# Walking through a nanobody interface with ParE

A lone lysine stands out at this site on the plasmid stabilization protein ParE, from Alphaproteobacteria. The rest of the surface is mostly helical and mixes acidic side chains with hydrophobic and uncharged polar ones. The binder was a 112-residue nanobody (VHH). Every structure and outcome described here was computed, not measured.

Target sequence: MRGKRIVSLAAAAQADLDNIAAWTTDNFGPSQAESYIEAIVDTIDELTAQNSPSRSLARDEVAKGMRTLHMRKRGRRGRHFLLYSETEEEVKIQRVLHDGMELSRHLPREDV

Starting nanobody: EVQLVESGGGLVQAGGSLRLSCVASGITLKGNYLAWYRQPPGNERDWVATIIRGLPLYADSVKGRFTVSRDNAKNTLYLQMNSLEPEDTATYYCWDARVKIWGQGTLVTVSS

Numbering runs sequentially along each chain and follows no antibody scheme. Substitutions always refer to the binder, and each round was built on the best design so far. The starting nanobody had no reliable predicted pose.

## Round 1: Y33V and R53K

Of the two, the starting design and the Y33V/R53K variant, neither was predicted to be the better binder. The substitutions replaced an aromatic ring in CDR1 with a small branched group and exchanged one positive side chain for another in CDR2. Neither design settled convincingly on ParE, so the tie said little about either position, and the starting design was kept.

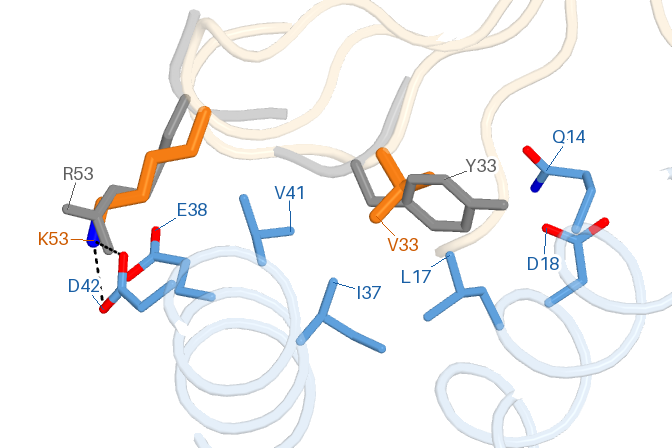
Y33V and R53K, with old side chains in gray, new ones in orange, and target residues Q14, L17, D18, I37, E38, V41 and D42 in blue. Dashes in these pictures mark polar contacts in a single prediction; the discussion ignores those that don't recur across predictions.

## Round 2: L57F

Checked computationally, L57F looked like a large upgrade in binding. A well-defined pose emerged, with the new CDR2 phenylalanine resting against the target's strand residues S8 and L9 and its helical I44. A broad, rigid ring may have covered this largely nonpolar patch better than leucine could, helping to fix the nanobody's orientation. L57F was carried forward.

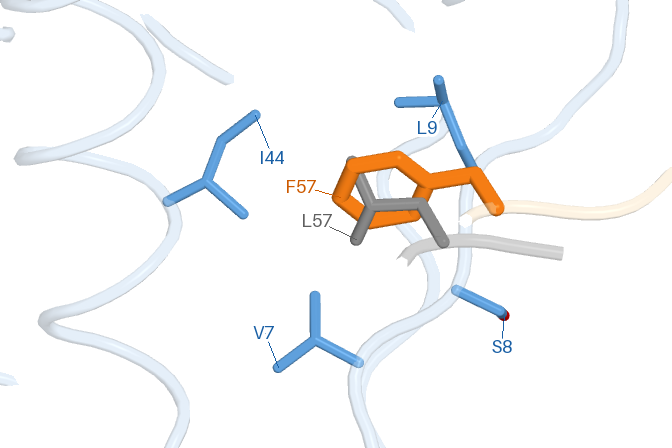
L57F beside target residues V7, S8, L9 and I44.

## Round 3: I52V

With I52V, predicted binding came out weaker than for the best design so far. In CDR2, isoleucine had touched the target's I37 and V41, whereas valine reached only V41. The binder's R53 also lost its salt bridge to target E38, and its A97 left target D18. Valine is one carbon smaller and probably filled this hydrophobic space less well. Isoleucine stayed.

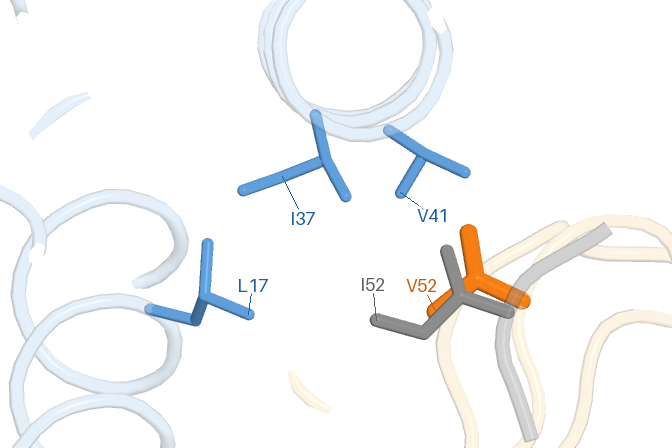
I52V beside target residues L17, I37 and V41.

## Round 4: R98K and V99I

Here R98K and V99I together lowered predicted binding. In CDR3, R98 had made a backbone hydrogen bond with target T25, lain against A33 and E34, and formed a salt bridge with E34. Lysine kept only the E34 interactions. V99 had grazed target P30, while isoleucine found no lasting contact.

The binder also lost hydrogen bonds from Y33 to the backbone of target D18 and from W95 to D18, along with its R53 bridge to target E38. Keeping the positive charge evidently did not preserve the interface, though neither substitution could be blamed alone. Both were dropped.

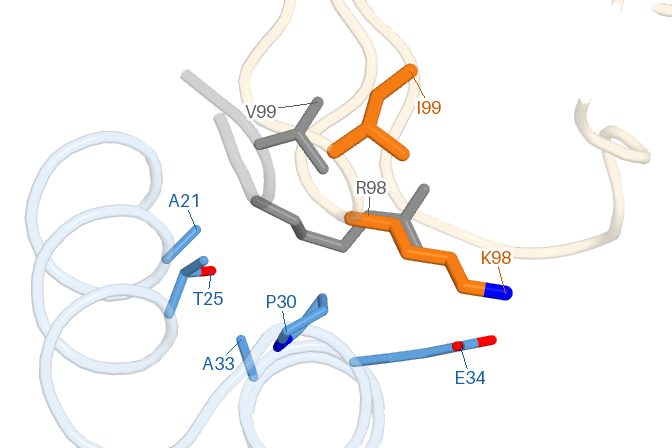
R98K and V99I beside target residues A21, T25, P30, A33 and E34.

## Round 5: Y33W

Of the best design so far and the Y33W variant, the former was predicted to be by far the better binder. The CDR1 tyrosine had hydrogen-bonded to the target's Q14, D18 and D18 backbone while nestling against L17, D18, A21 and I37. Tryptophan kept most of that packing but lost A21 and the hydrogen bonds.

Binder F57 gained target V7, but binder L55 and A97 parted from target V41 and D18, respectively. The bulkier ring probably could not place a polar group where tyrosine's hydroxyl had been. Tyrosine was retained.

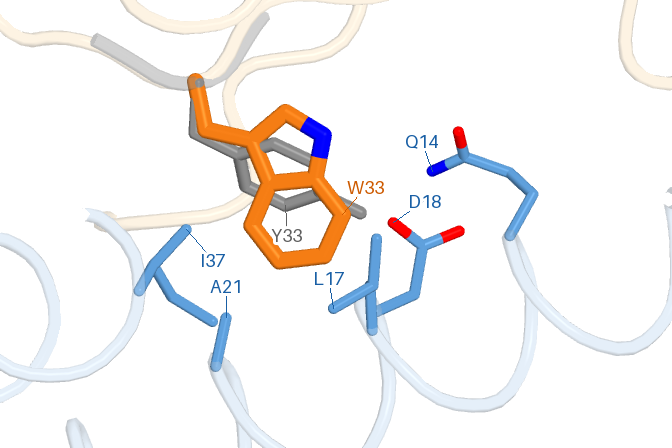
Y33W beside target residues Q14, L17, D18, A21 and I37.

## Round 6: Y33D

In the calculations, Y33D looked like a large downgrade in binding. Aspartate held none of tyrosine's contacts, and binder L55 again came away from target V41. A short, charged side chain offers little to the target's L17 and I37 and may be repelled by D18. The substitution was discarded.

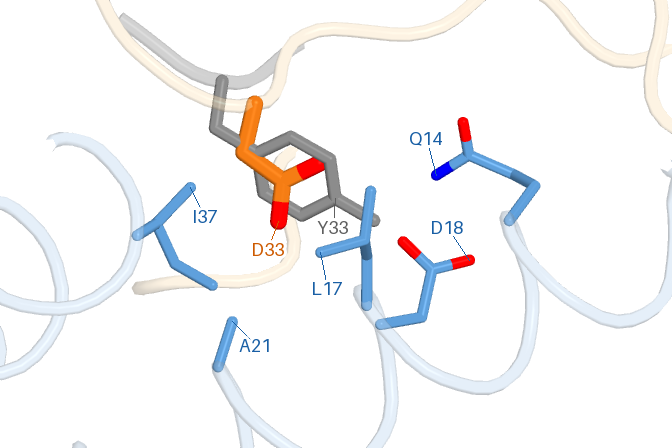
Y33D beside target residues Q14, L17, D18, A21 and I37.

## Round 7: F57Y

With F57Y, modelled binding came out far weaker than for the best design so far. Phenylalanine had touched the target's S8, L9 and I44, but tyrosine kept only L9. Binder R53 switched its salt bridge from target E38 to D45, and binder R98 picked up target P30. The binder's L55 contact with target V41 and its W95 hydrogen bond to target D18 both disappeared.

The only chemical difference was a hydroxyl, which is costly to bury without a partner. Accommodating it may have shifted the whole nanobody. Phenylalanine stayed.

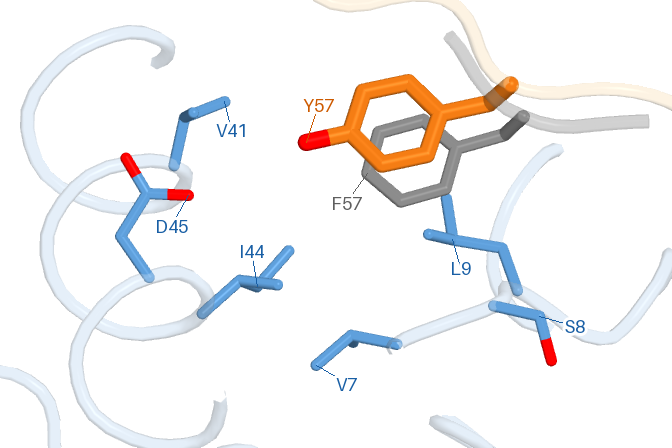
F57Y beside target residues V7, S8, L9, V41, I44 and D45.

## Round 8: N32Y and Y33H

Here N32Y and Y33H, both in CDR1, lowered computed binding. Position 32 traded a hydrogen bond to target E38 for packing against E34. Histidine at 33 still hydrogen-bonded to the target's Q14 and D18 and touched L17, D18 and I37, but it missed A21 and the D18 backbone.

Binder F57 gained target V7, while the binder's R53, L55 and W95 lost their links to target E38, V41 and D18, respectively. Histidine seemed a partial mimic of tyrosine, but its effect could not be separated from that of N32Y. Neither was kept.

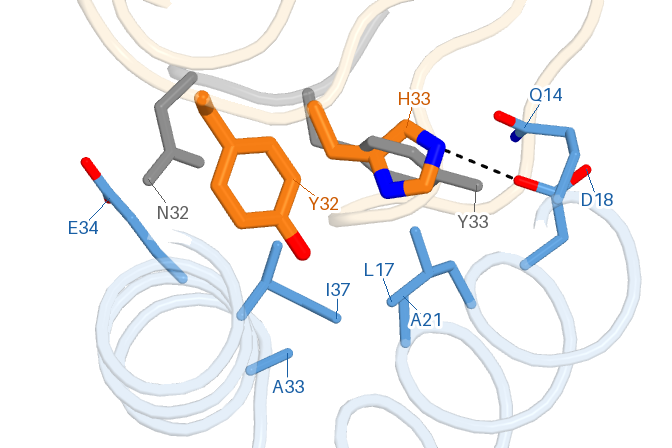
N32Y and Y33H beside target residues Q14, L17, D18, A21, A33, E34 and I37.

## Round 9: L55V

Between the best design so far and the L55V variant, the predicted better binder was the existing design. Leucine in CDR2 had leaned on target V41, whereas valine had no steady partner, probably because it was too short. Binder R98 gained target P30, but binder W95 and A97 both lost touch with target D18. Leucine remained.

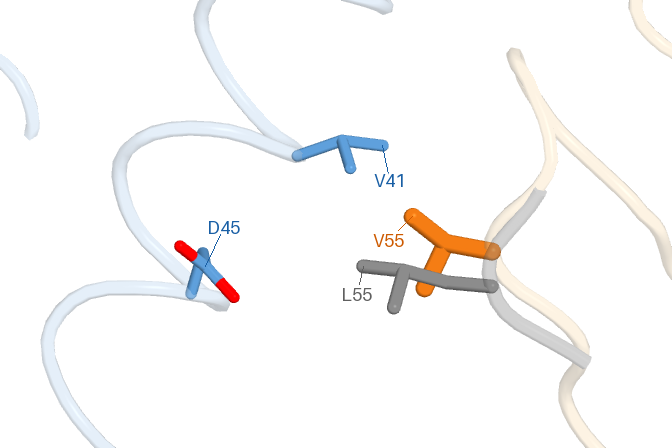
L55V beside target residues V41 and D45.

## Round 10: K30D

Tested in silico, K30D looked like a large step down in binding. Both side chains at this CDR1 position only brushed target E34, so local contacts did not explain the result. Farther away, binder L55 lost target V41, binder W95 and A97 lost target D18, and binder R98 gained target P30. Negative charge near an acidic helix may have been unfavorable even without close contact. K30D was set aside.

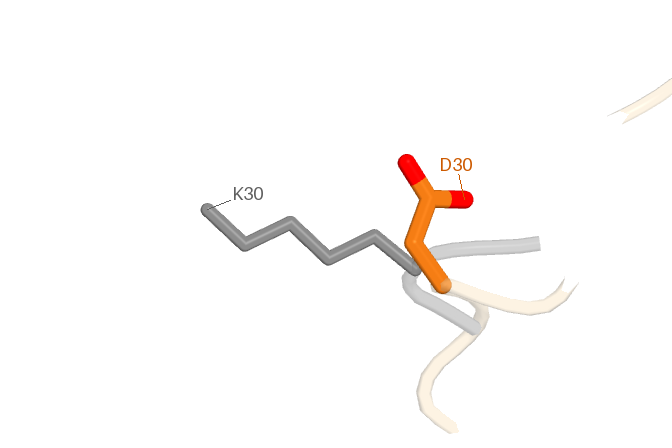
K30D, with no target residue close enough to be drawn.

## Round 11: I52L and R98I

With I52L and R98I, predicted binding came out stronger than for the best design so far. Leucine at 52 kept target V41 but gave up I37. Isoleucine at 98 lost the salt bridge to target E34, yet preserved the backbone hydrogen bond to T25 and the packing on A33 and E34, and added P30 and I37. Binder R53 now touched target V41 while binder L55 no longer did, and binder F57 reached target V7.

The target's P30, A33 and I37 offer a nonpolar surface that plausibly suits isoleucine. Its new contact with I37 may also have offset the one lost at position 52. Neither substitution was tested alone, so the credit went to the pair, and both were carried forward.

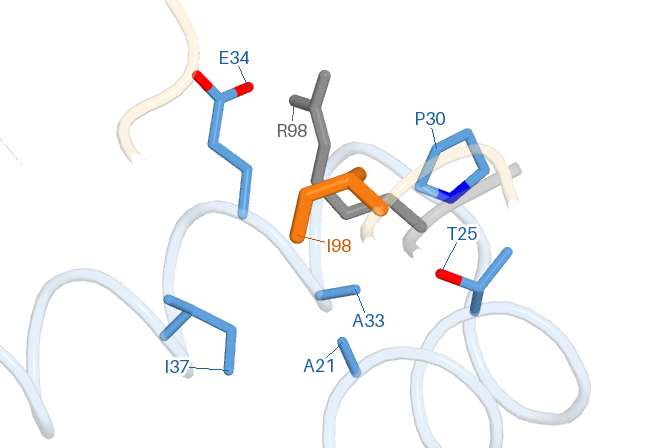
R98I beside target residues A21, T25, P30, A33, E34 and I37.

## Round 12: K30Y

Here K30Y kept predicted binding about steady. In the updated design, K30 lay against target E34 and formed a salt bridge with it. Tyrosine replaced the bridge with broader packing across the target's P30, S31 and E34, while binder I98 lost E34. The gains and losses may have cancelled, suggesting that positive charge was not essential at this position. Lysine was kept.

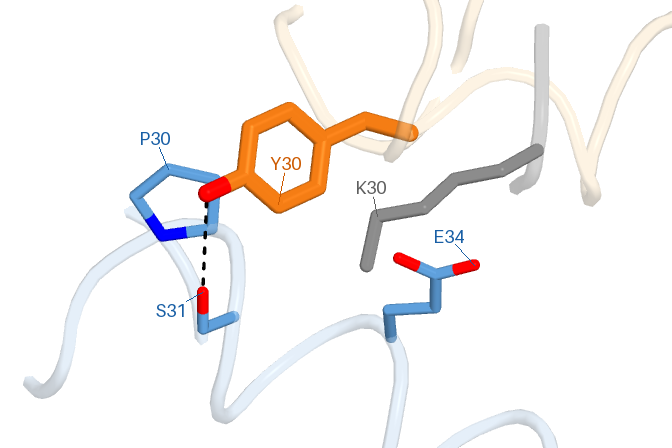
K30Y beside target residues P30, S31 and E34, with the old binder laid onto the new pose.

## Round 13: N32P

Of the best design so far and the N32P variant, the variant was predicted to be the better binder. Asparagine by now only skimmed the target's E34 and E38, whereas proline sat against both and against I37. Its compact ring probably fitted the helix surface well, and its restricted backbone may have steadied CDR1. N32P was carried forward.

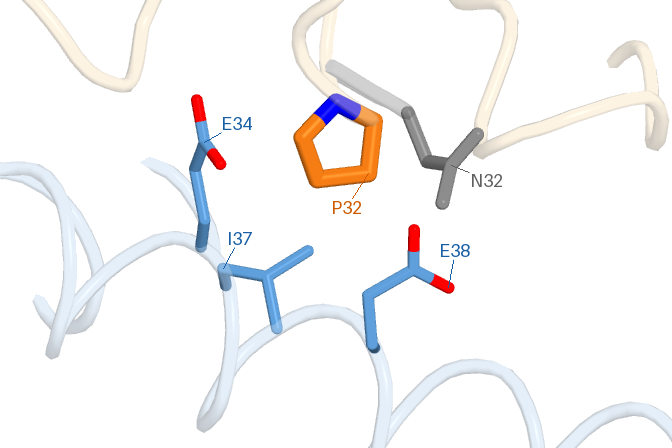
N32P beside target residues E34, I37 and E38.

## Round 14: G54N and P56L

Checked computationally, G54N with P56L looked like a wash for binding. Neither CDR2 position had a persistent target contact before or after, which probably explains the tolerance. Binder W47 gained a hydrogen bond to target Q14 and binder L55 met target I44, but these brought no clear predicted benefit. The pair was not adopted.

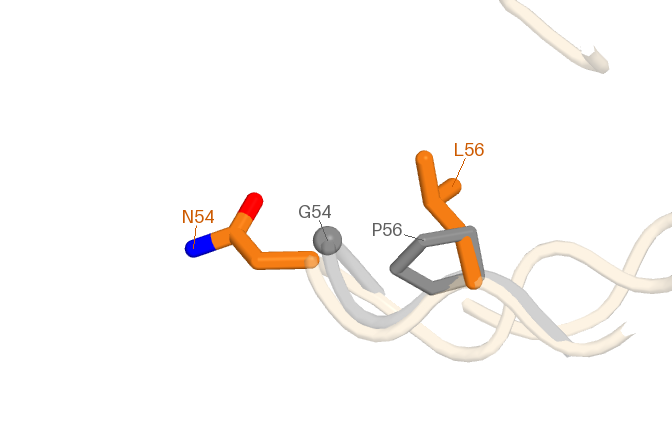
G54N and P56L, with no target residue close enough to be drawn.

## Round 15: T50N

With T50N, computed binding came out weaker than for the best design so far. Both threonine and asparagine hydrogen-bonded from CDR2 to target Q14, so the differences lay nearby. Binder Y37 lost its hydrogen bond to target Q14, binder W95 its bond to target D18, and binder Y33 its bond to the D18 backbone.

New packing of binder A97 on target D18 and binder I98 on target A21 did not compensate. The longer amide may have satisfied its own partner while disturbing the surrounding network. Threonine stayed.

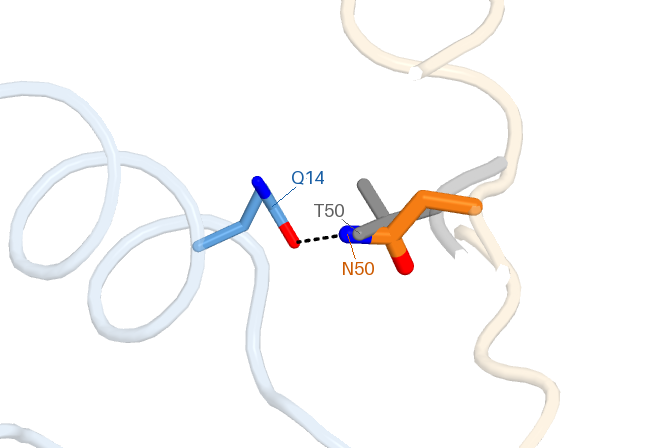
T50N beside target residue Q14.

## Round 16: I98F

Here I98F lowered predicted binding. Phenylalanine kept the target's A33, E34 and I37 but lost P30 and the backbone hydrogen bond to T25. Binder Y33 gained packing on target Q14 while losing I37 and a hydrogen bond to the Q14 backbone, and binder W95 lost its bond to target D18. The larger ring probably pushed CDR3 out of place, suggesting that shape mattered as well as hydrophobicity. Isoleucine was retained.

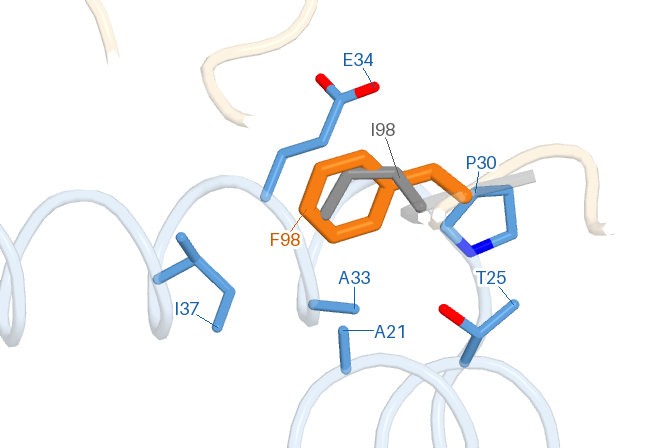
I98F beside target residues A21, T25, P30, A33, E34 and I37.

## What this target wants from a binder

The best design overall came from round 13 and carried N32P, I52L, L57F and R98I. It was predicted to bind far better than the starting nanobody, with a confidently modelled interface.

Final nanobody: EVQLVESGGGLVQAGGSLRLSCVASGITLKGPYLAWYRQPPGNERDWVATILRGLPFYADSVKGRFTVSRDNAKNTLYLQMNSLEPEDTATYYCWDAIVKIWGQGTLVTVSS

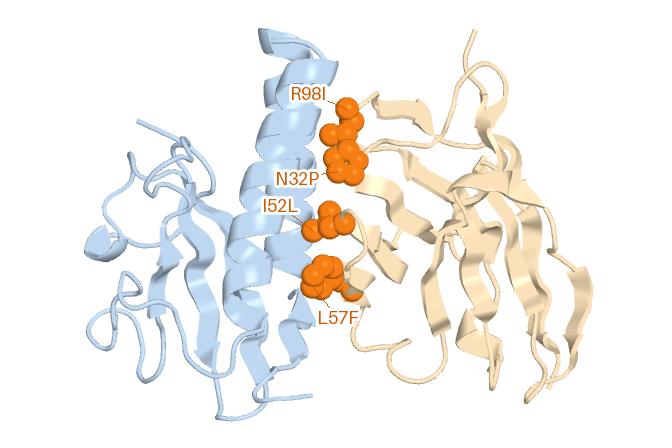
The whole final complex, with the target in pale blue, the binder in pale orange and side chains that differ from the start as orange spheres.

The predictions favored a polar network around the target's Q14 and D18. Binder Y33 and framework Y37 hydrogen-bonded to both, T50 to Q14 and W95 to D18. Tyrosine suited position 33, apparently because it also packed on the target's L17, A21 and I37. Every variant that lost the W95 bond was predicted to bind less well, although each had other changes too.

Around this network, the predictions favored closely fitting nonpolar side chains. The binder's F57 covered target V7, S8 and L9, and its framework W47 lay on target L9, A11 and Q14. Binder L52 met target V41, while the compact P32 lay on target E34, I37 and E38. Binder I98 spanned target P30, A33, E34 and I37 and kept the backbone hydrogen bond to T25.

Complementary charges completed the modelled interface, pairing binder R53 with target E38 and D42, binder K100 with target D26, and binder D60 with the target's lone site lysine, K92. None of these binder positions was varied on its own, so their importance was less certain.

Binder positions 54 and 56 tolerated the pair of substitutions tried, and 30 accepted lysine or tyrosine. The predictions argued against aspartate at 30 or 33, tryptophan at 33, a hydroxyl on the ring at 57, shortening 52 or 55 to valine, asparagine at 50 and phenylalanine at 98.